A phenylalanine on one helix of SoxR, the redox-sensitive transcriptional activator of Escherichia coli, lay at the centre of the site addressed by an 81-residue helical minibinder. Nothing here was measured: every structure and every effect on binding was predicted.

Target sequence: MEKKLPRIKALLTPGEVAKRSGVAVSALHFYESKGLITSIRNSGNQRRYKRDVLRYVAIIKIAQRIGIPLATIGEAFGVLPEGHTLSAKEWKQLSSQWREELDRRIHTLVALRDELDGCIGCGCLSRSDCPLRNPGDRLGEEGTGARLLEDEQN

Starting binder: SEDALEFRMYQLLDLAKGKDKEGFKEALRRLLAREGNPFVRQFIRELLAALDELEDESEQAITDVAKAVIKRVMAEYRAQQ

Predicted structure:
Amino acid sequence: MEKKLPRIKALLTPGEVAKRSGVAVSALHFYESKGLITSIRNSGNQRRYKRDVLRYVAIIKIAQRIGIPLATIGEAFGVLPEGHTLSAKEWKQLSSQWREELDRRIHTLVALRDELDGCIGCGCLSRSDCPLRNPGDRLGEEGTGARLLEDEQN
Amino acid sequence: SEDALEFRMYQLLDLAKGKDKEGFKEALRRLLAREGNPFVRQFIRELLAALDELEDESEQAITDVAKAVIKRVMAEYRAQQ
């Protein structure tokens, strides 16, 4: 006679998801508003989540930590079948796409760093043709004032 | 950015944690006195007005009202960009 396994909880409250995912409930509401996760209403009109939401929130946190825009996350989730639980193969495909996006962002930052090194080395921030001073290359017509190169851009 | 503004409005719902409706409203009024962003201010004012008319004081009803106000304020923000 088979032993009956403990029943796995099928639906989670927002508080349970927040606690287990390490985000505030307000973040869950925000992700839902952006279409990144989905909730269900119970008979008392209370918001509940399928357990697979924990995987989606974990993925969103990783993507945000490495700087993937929410729109990019949403596009990636949009190619998954509705109601589908993400498989290991699908995660590998998704993370591969995000790796490519991350590589593009790294390349952009490296290019900016190299331009900054050039500007620091030459002392040319006062010149109108400096690429960091005039990123649009308007022939230095932004005037003579210091331009908007933000040091925290890195 | 647009996402950062919207997320800030969602984060204000955290002020309701551990409070009844009137406590939440009082926290919102205090924040409004020092908030400088015009869209966040508009959100707070509209939310306070909506809470005044809300009979269902459940956490879910308050959340649903707040989300409706956020949607409306964000639509106005987008229209002005």
């Amino acid at each position: 006679m088979e032993k009956k396994l403990p029943r796995i909880k099928a639906l989670l409250t927002p508080g349970e998801v927040a606690k287990r995912s390490g985000v505030a409930v307000s973040a869950l509401h925000f992700y839902e508003s952006k279409g990144l996760i989905t909730s269900i209403r119970n008979s008392g009109n209370q918001r509940r989540y399928k357990r697979d939401v924990l995987r989606y929130v974990a993925i969103i946190k990783i993507a945000q930590r490495i700087g993937i825009p929410l729109a990019t996350i949403g596009e990636a989730f949009g190619v998954l079948p509705e109601g589908h639980t993400l498989s290991a193969k699908e995660w590998k495909q998704l993370s591969s796409q995000w790796r490519e996006e991350l590589d593009r962002r790294i390349h952009t930052l490296v290019a900016l760093r190299d331009e900054l090194d050039g500007c620091i080395g030459c002392g040319c921030l006062s010149r109108s043709d400096c690429p960091l001073r005039n990123p649009g290359d308007r022939l230095g017509e932004e005037g003579t004032g210091a331009r908007l190169l933000e040091d925290e851009q890195n | 950015s647009e996402d950062a503004l919207e997320f800030r409005m969602y984060q204000l719902l955290d002020l309701a944690k551990g409070k009844d409706k009137e406590g939440f409203k009082e926290a919102l009024r205090r924040l409004l006195a020092r908030e400088g962003n015009p869209f966040v201010r508009q959100f707070i004012r509209e939310l306070l007005a909506a809470l005044d008319e809300l009979e269902d004081e459940s956490e879910q009803a308050i959340t649903d009202v707040a989300k409706a106000v956020i949607k409306r304020v964000m639509a106005e923000y987008r229209a002005q960009q």

That residue, target Phe30, was surrounded by Glu6, Phe7 and Tyr10 from the binder's first helix, while nearby target Lys34 paired with two binder acids. The binder's fourth helix ran past target His29 and a strand bearing Arg47. Each variant was built on the best design so far, the current lead, and compared with it.

## Variant 1: Glu6→Gln and Phe7→Ala

Binder Glu6 lay against target Phe30 and formed a salt bridge with Lys34, while Phe7 covered target Ala27 and Phe30. If both were replaced, binding would probably be severely compromised. No reliable pose emerged. Losing a charge pair and an aromatic ring plausibly undermined this patch, although their shares could not be separated.

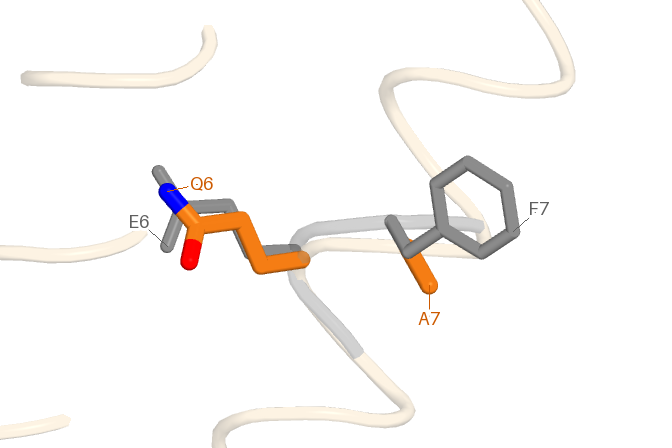
Glu6→Gln and Phe7→Ala, with the old binder laid onto the new pose, old side chains gray and new ones orange; target residues, blue in close-ups, were too distant to draw. Each close-up shows one of several predicted models, with close polar atoms joined by dashes; a bond that most other predictions lack is treated as absent in the text.

## Variant 2: Asp3→Ser and Lys67→Tyr

Binder Asp3 paired with target Lys34 and touched Leu70; binder Lys67 stood near the like charge of target Arg47. The replacements greatly weakened predicted binding, and the binder could not be placed with confidence. Since removing a repulsion should have done little harm, suspicion fell on the lost aspartate or the tyrosine's bulk.

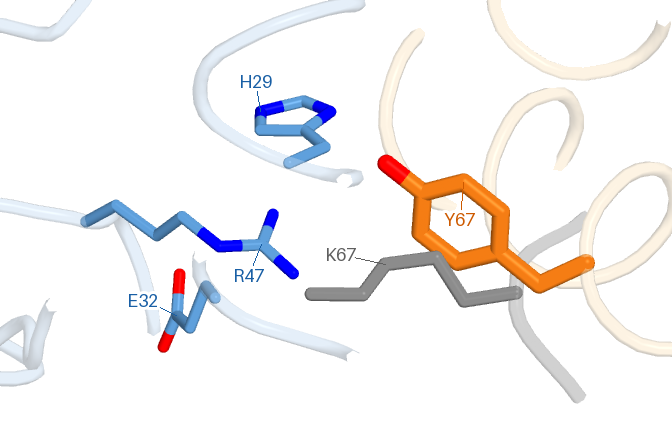
Lys67→Tyr with target His29, Glu32 and Arg47.

## Variant 3: Tyr10→Trp and Asp14→Tyr

Binder Tyr10 rested on target His29, Phe30 and Ser33, and Asp14 hydrogen-bonded to target Ser26. Against the current lead, the variant's computed binding was judged far worse. Its placement was uncertain. Two larger rings may have crowded the target helix, or the hydrogen bond may have been missed.

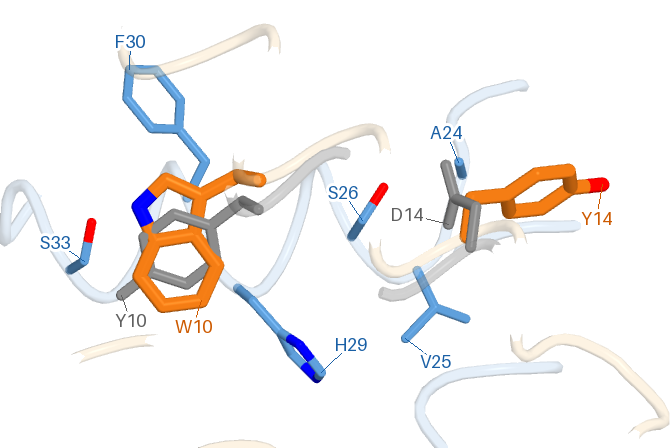
Tyr10→Trp and Asp14→Tyr with target Ser26, His29, Phe30 and Ser33.

## Variant 4: Lys67→Glu

In the starting design, still the current lead, Lys67 on the fourth helix faced target Arg47. If its charge were reversed, binding would probably be greatly improved. Glu67 formed a salt bridge with the arginine, so the likely explanation was that one replacement both removed a repulsion and supplied an attraction. This variant became the current lead.

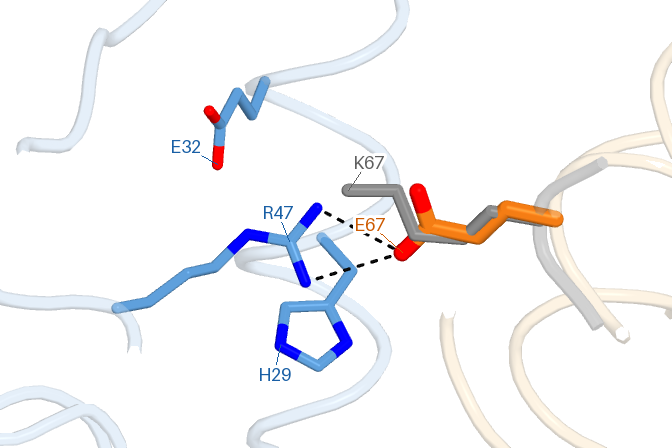
Lys67→Glu with target His29, Glu32 and Arg47.

## Variant 5: Lys21→Ile

Lys21, in the binder's second helix, had no lasting contact with SoxR. Its replacement had essentially no effect on predicted binding. Isoleucine found no partner either, presumably leaving its hydrophobic surface unused, and was not kept.

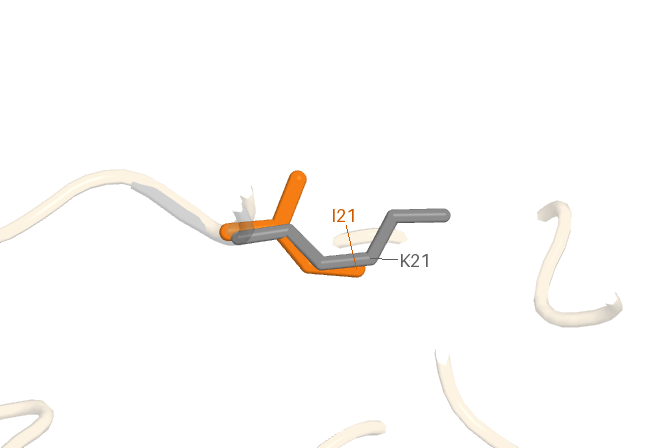
Lys21→Ile, with no target residue near enough to draw.

## Variant 6: Leu31→His and Gln60→Glu

Binder Leu31, in the second helix, lay outside the interface, while Gln60, in the fourth, now only grazed target Asn45 and Gln46. Compared with the current lead, the variant was predicted to bind better. Glu60 settled against both residues and hydrogen-bonded to Gln46, whereas His31 made no stable contact. A carboxylate is a good hydrogen-bond acceptor, making glutamate the likelier contributor, though it was not tested alone. Both replacements were carried forward.

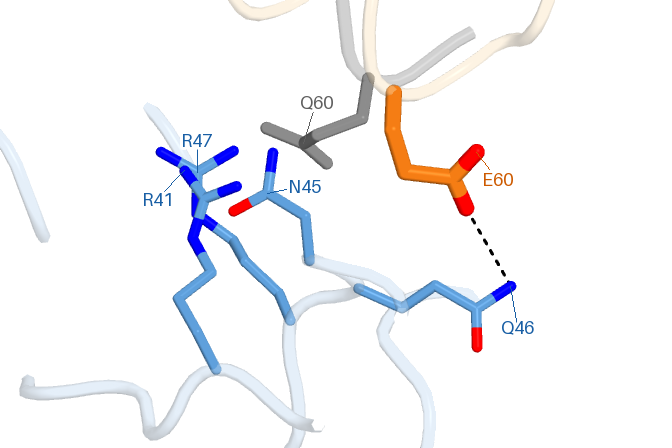
Gln60→Glu with target Arg41, Asn45, Gln46 and Arg47.

## Variant 7: Leu54→Gln and Val65→Thr

Neither Leu54, in a binder loop, nor Val65, in the fourth helix, engaged the target. If both were made polar in this way, binding would probably be untouched. The new side chains also stayed out of the interface, and the current lead stood.

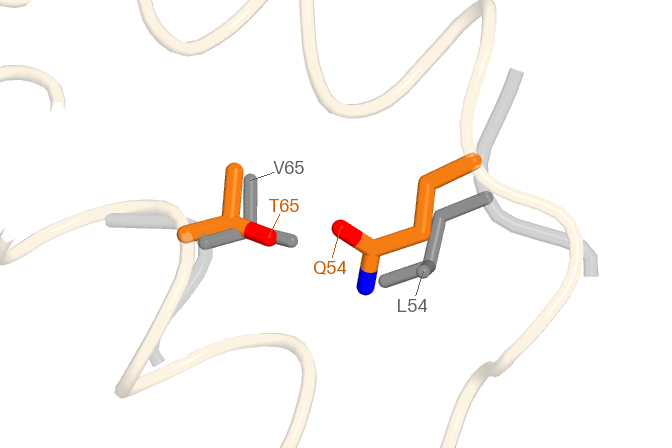
Leu54→Gln and Val65→Thr, with no target residue in range.

## Variant 8: Leu54→Gln

The same loop leucine, which lacked a target partner, was next replaced alone. This had no appreciable effect on modelled binding. Gln54 again gained no contact and was dropped. The result suggested that the previous pair had not concealed two opposing effects.

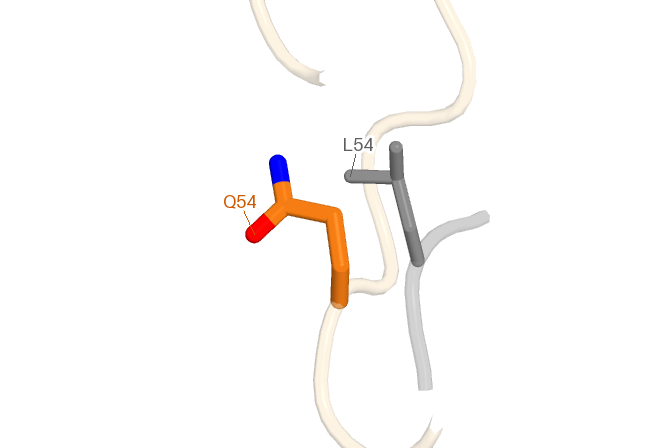
Leu54→Gln, with no target residue close by.

## Variant 9: Asp3→Leu

Binder Asp3 bridged to target Lys34 and leaned on Leu70. With leucine in its place, predicted binding was judged far worse than that of the current lead, which was retained. Leu3 lay against Lys34 and made a backbone hydrogen bond with the target's terminal Asn154. Binder Ala4 and Phe7 also touched the target's tail, and binder Arg78 no longer approached Lys34. These changes apparently could not repay the lost salt bridge: leucine resembles aspartate in shape but cannot answer a positive charge. The same loss may have contributed in variant 2.

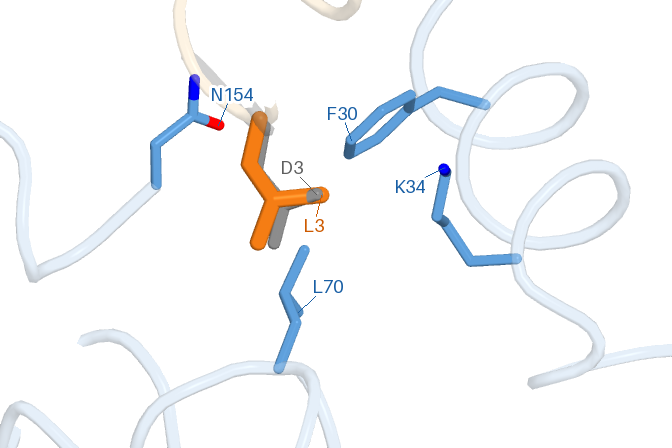
Asp3→Leu with target Phe30, Lys34, Leu70 and Asn154.

## Variant 10: Arg30→Glu and Phe39→Tyr

Binder Arg30 and Phe39, in the second and third helices, made no persistent target contact. If both were replaced, binding would probably remain much the same. Neither new residue reached SoxR. Elsewhere, binder Phe7 met target Gln153 and Asn154, and binder Gln11 hydrogen-bonded to the backbone of Gln153, but these tail contacts seemed to be worth little. The variant was set aside.

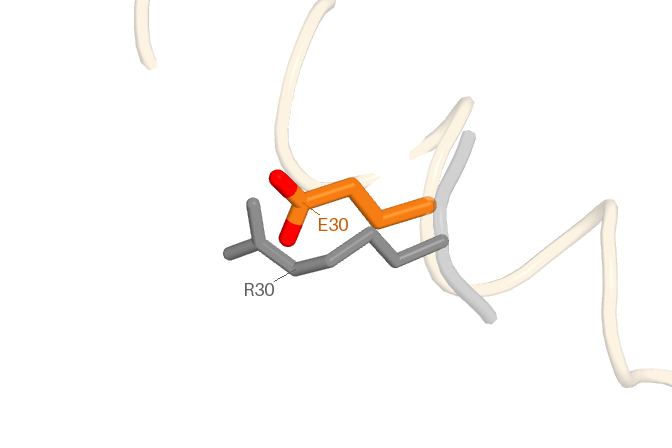
Arg30→Glu, with no target residue near enough to show.

## Variant 11: Asp20→Thr and Phe39→Tyr

Asp20 occupied a binder loop and, like Phe39, had no regular target partner. The pair of replacements left predicted binding about where it was, probably because both positions remained outside the interface. Neither was kept.

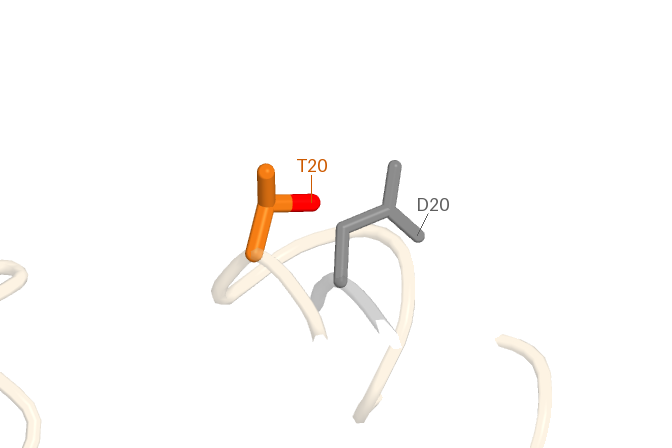
Asp20→Thr, with no target residue in range.

## Variant 12: Ala16→Leu, Lys17→Pro, Phe24→Tyr and Val65→Thr

Binder Ala16 lay in the first helix, Lys17 in the following loop, Phe24 in the second helix and Val65 in the fourth, none in sustained contact with SoxR. Set against the current lead, the variant's computed binding was judged slightly better. The new residues did not engage the target either, so contacts offered no explanation. A firmer fold, perhaps from proline restricting the loop, was conceivable, but no single replacement could be credited. All four were carried forward.

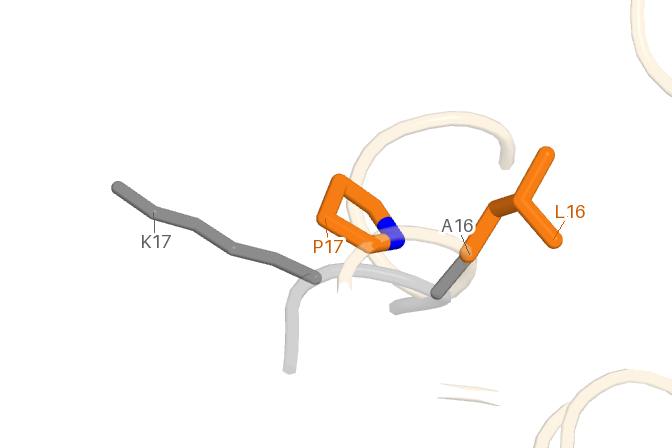
Ala16→Leu and Lys17→Pro, with no target residue close by.

## Variant 13: Glu60→Gln and Glu67→Met

Binder Glu60 touched and hydrogen-bonded to target Gln46, while Glu67 paired with target Arg47. If both charges were removed in this way, binding would probably be slightly compromised. Gln60 still touched Gln46 but lacked the hydrogen bond, and Met67 lay on target His29. Binder Asp64 gave up a hydrogen bond to target Asn45 and took over the bridge to Arg47, which may have cushioned the loss. Both glutamates stayed in the current lead.

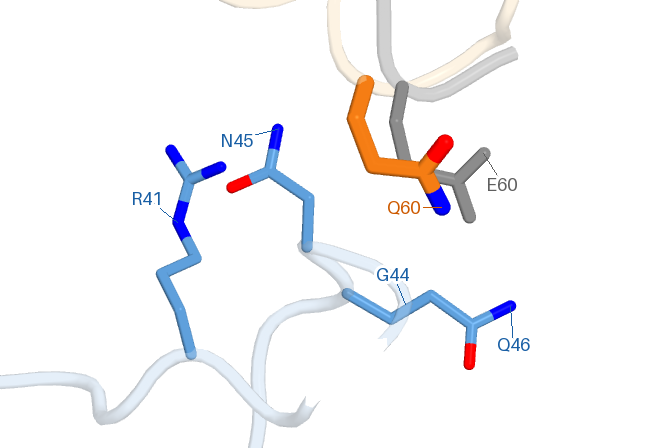
Glu60→Gln with target Arg41, Gly44, Asn45 and Gln46.

## Variant 14: Glu60→Asp and Val69→Thr

On the binder's fourth helix, Glu60 hydrogen-bonded to target Gln46, whereas Val69 had no target partner. The replacements had no clear effect on predicted binding and were not adopted. The shorter Asp60 touched Gln46 without the hydrogen bond, and Thr69 made no contact. Binder Thr63 and Glu67 gained contacts with target His29, while binder Tyr10 lost a hydrogen bond to target Ser33. These shifts may have cancelled, or negative charge at position 60 may have mattered more than its particular bond.

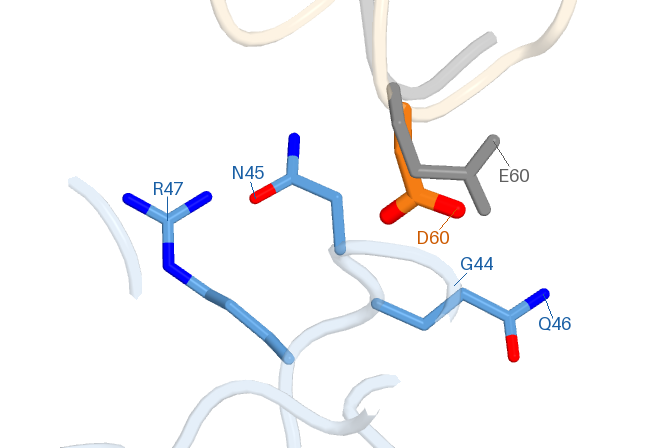
Glu60→Asp with target Gly44, Asn45, Gln46 and Arg47.

## Variant 15: Glu67→Trp

Binder Glu67 held the salt bridge to target Arg47. When the tryptophan variant was weighed against the current lead, its predicted binding was judged slightly worse. The indole spread over target His29, Glu32, Ser33 and Arg47 and hydrogen-bonded to His29, but binder Tyr10 and Glu60 lost their hydrogen bonds. Broad packing seemed to compensate only partly for the lost polar interactions, and glutamate was retained.

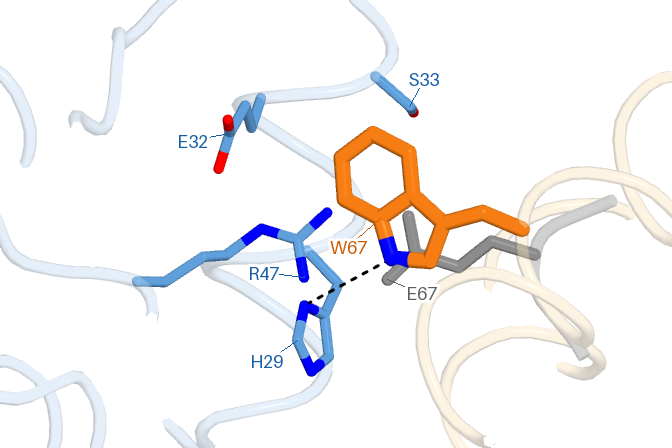
Glu67→Trp with target His29, Glu32, Ser33 and Arg47.

## Variant 16: Leu54→Asn

Binder Leu54 still sat in its loop without a target partner. If it were replaced by asparagine, binding would probably be unaffected. Asn54 made no contact, as with glutamine earlier, and was not kept. The hydrogen bond from binder Tyr10 to target Ser33 disappeared, suggesting that it counted for little.

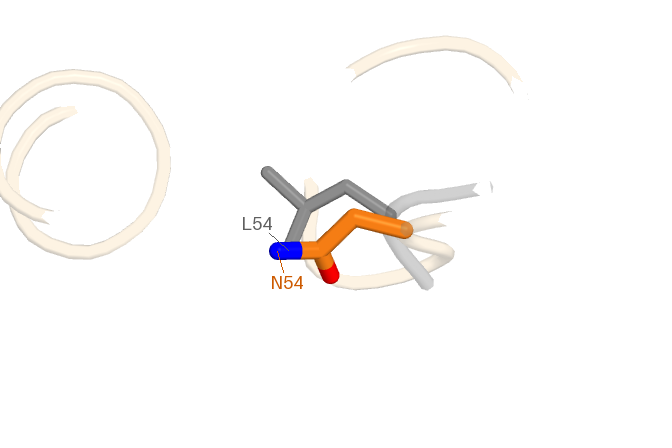
Leu54→Asn, with no target residue near enough to draw.

## Variant 17: Tyr10→Val, Asp14→Leu, Glu60→His and Asp64→Gln

Binder Tyr10 covered target His29, Phe30 and Ser33; Asp14 and Glu60 hydrogen-bonded to target Ser26 and Gln46, respectively; and Asp64 held target Arg41 by a salt bridge and Asn45 by a hydrogen bond. The four replacements greatly weakened predicted binding and were discarded. No dependable pose remained. Removing a ring and three acids probably disturbed both contacting helices, though the damage could not be apportioned.

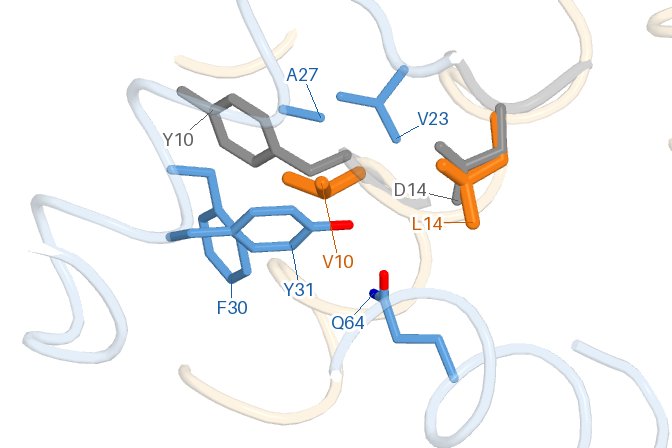
Tyr10→Val and Asp14→Leu, with the old binder laid onto the new pose, beside target Val23, Ala27, Phe30, Tyr31 and Gln64.

## The resulting design and the preferences of the site

The best design overall was variant 12, which carried Ala16→Leu, Lys17→Pro, Phe24→Tyr, Leu31→His, Gln60→Glu, Val65→Thr and Lys67→Glu. It was predicted to bind far better than the starting design, with a confidently modelled interface.

Final binder: SEDALEFRMYQLLDLLPGKDKEGYKEALRRHLAREGNPFVRQFIRELLAALDELEDESEEAITDTAEAVIKRVMAEYRAQQ

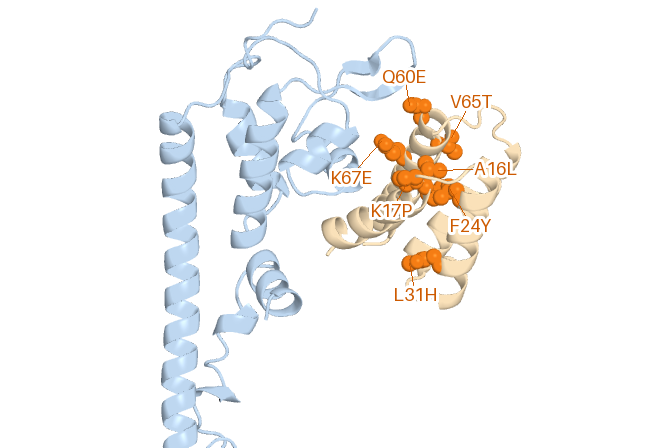
The whole final complex, with SoxR pale blue, the binder pale orange and side chains differing from the start as orange spheres.

On the binder's first helix, the predictions favored aromatic rings flanked by acids: Phe7 and Tyr10 around target Phe30, Asp3 and Glu6 paired with target Lys34, and Asp14 bonded to target Ser26. Every variant that altered this set fared far worse, although only Asp3 was tested alone.

On the fourth helix, they favored negative charge: Glu67 opposite target Arg47, Asp64 opposite target Arg41 and Asn45, and glutamate or aspartate at position 60 beside target Gln46. The evidence was clearest at position 67, where glutamate was predicted to serve slightly better than tryptophan and far better than lysine.

The predictions argued against placing a positive charge beside target Arg47, trading salt bridges for hydrophobic bulk, or remodelling the rings around target Phe30 together with their acidic neighbours. Contacts with the target's tail brought no evident benefit, and variants confined to positions outside the interface offered a slight predicted gain at most.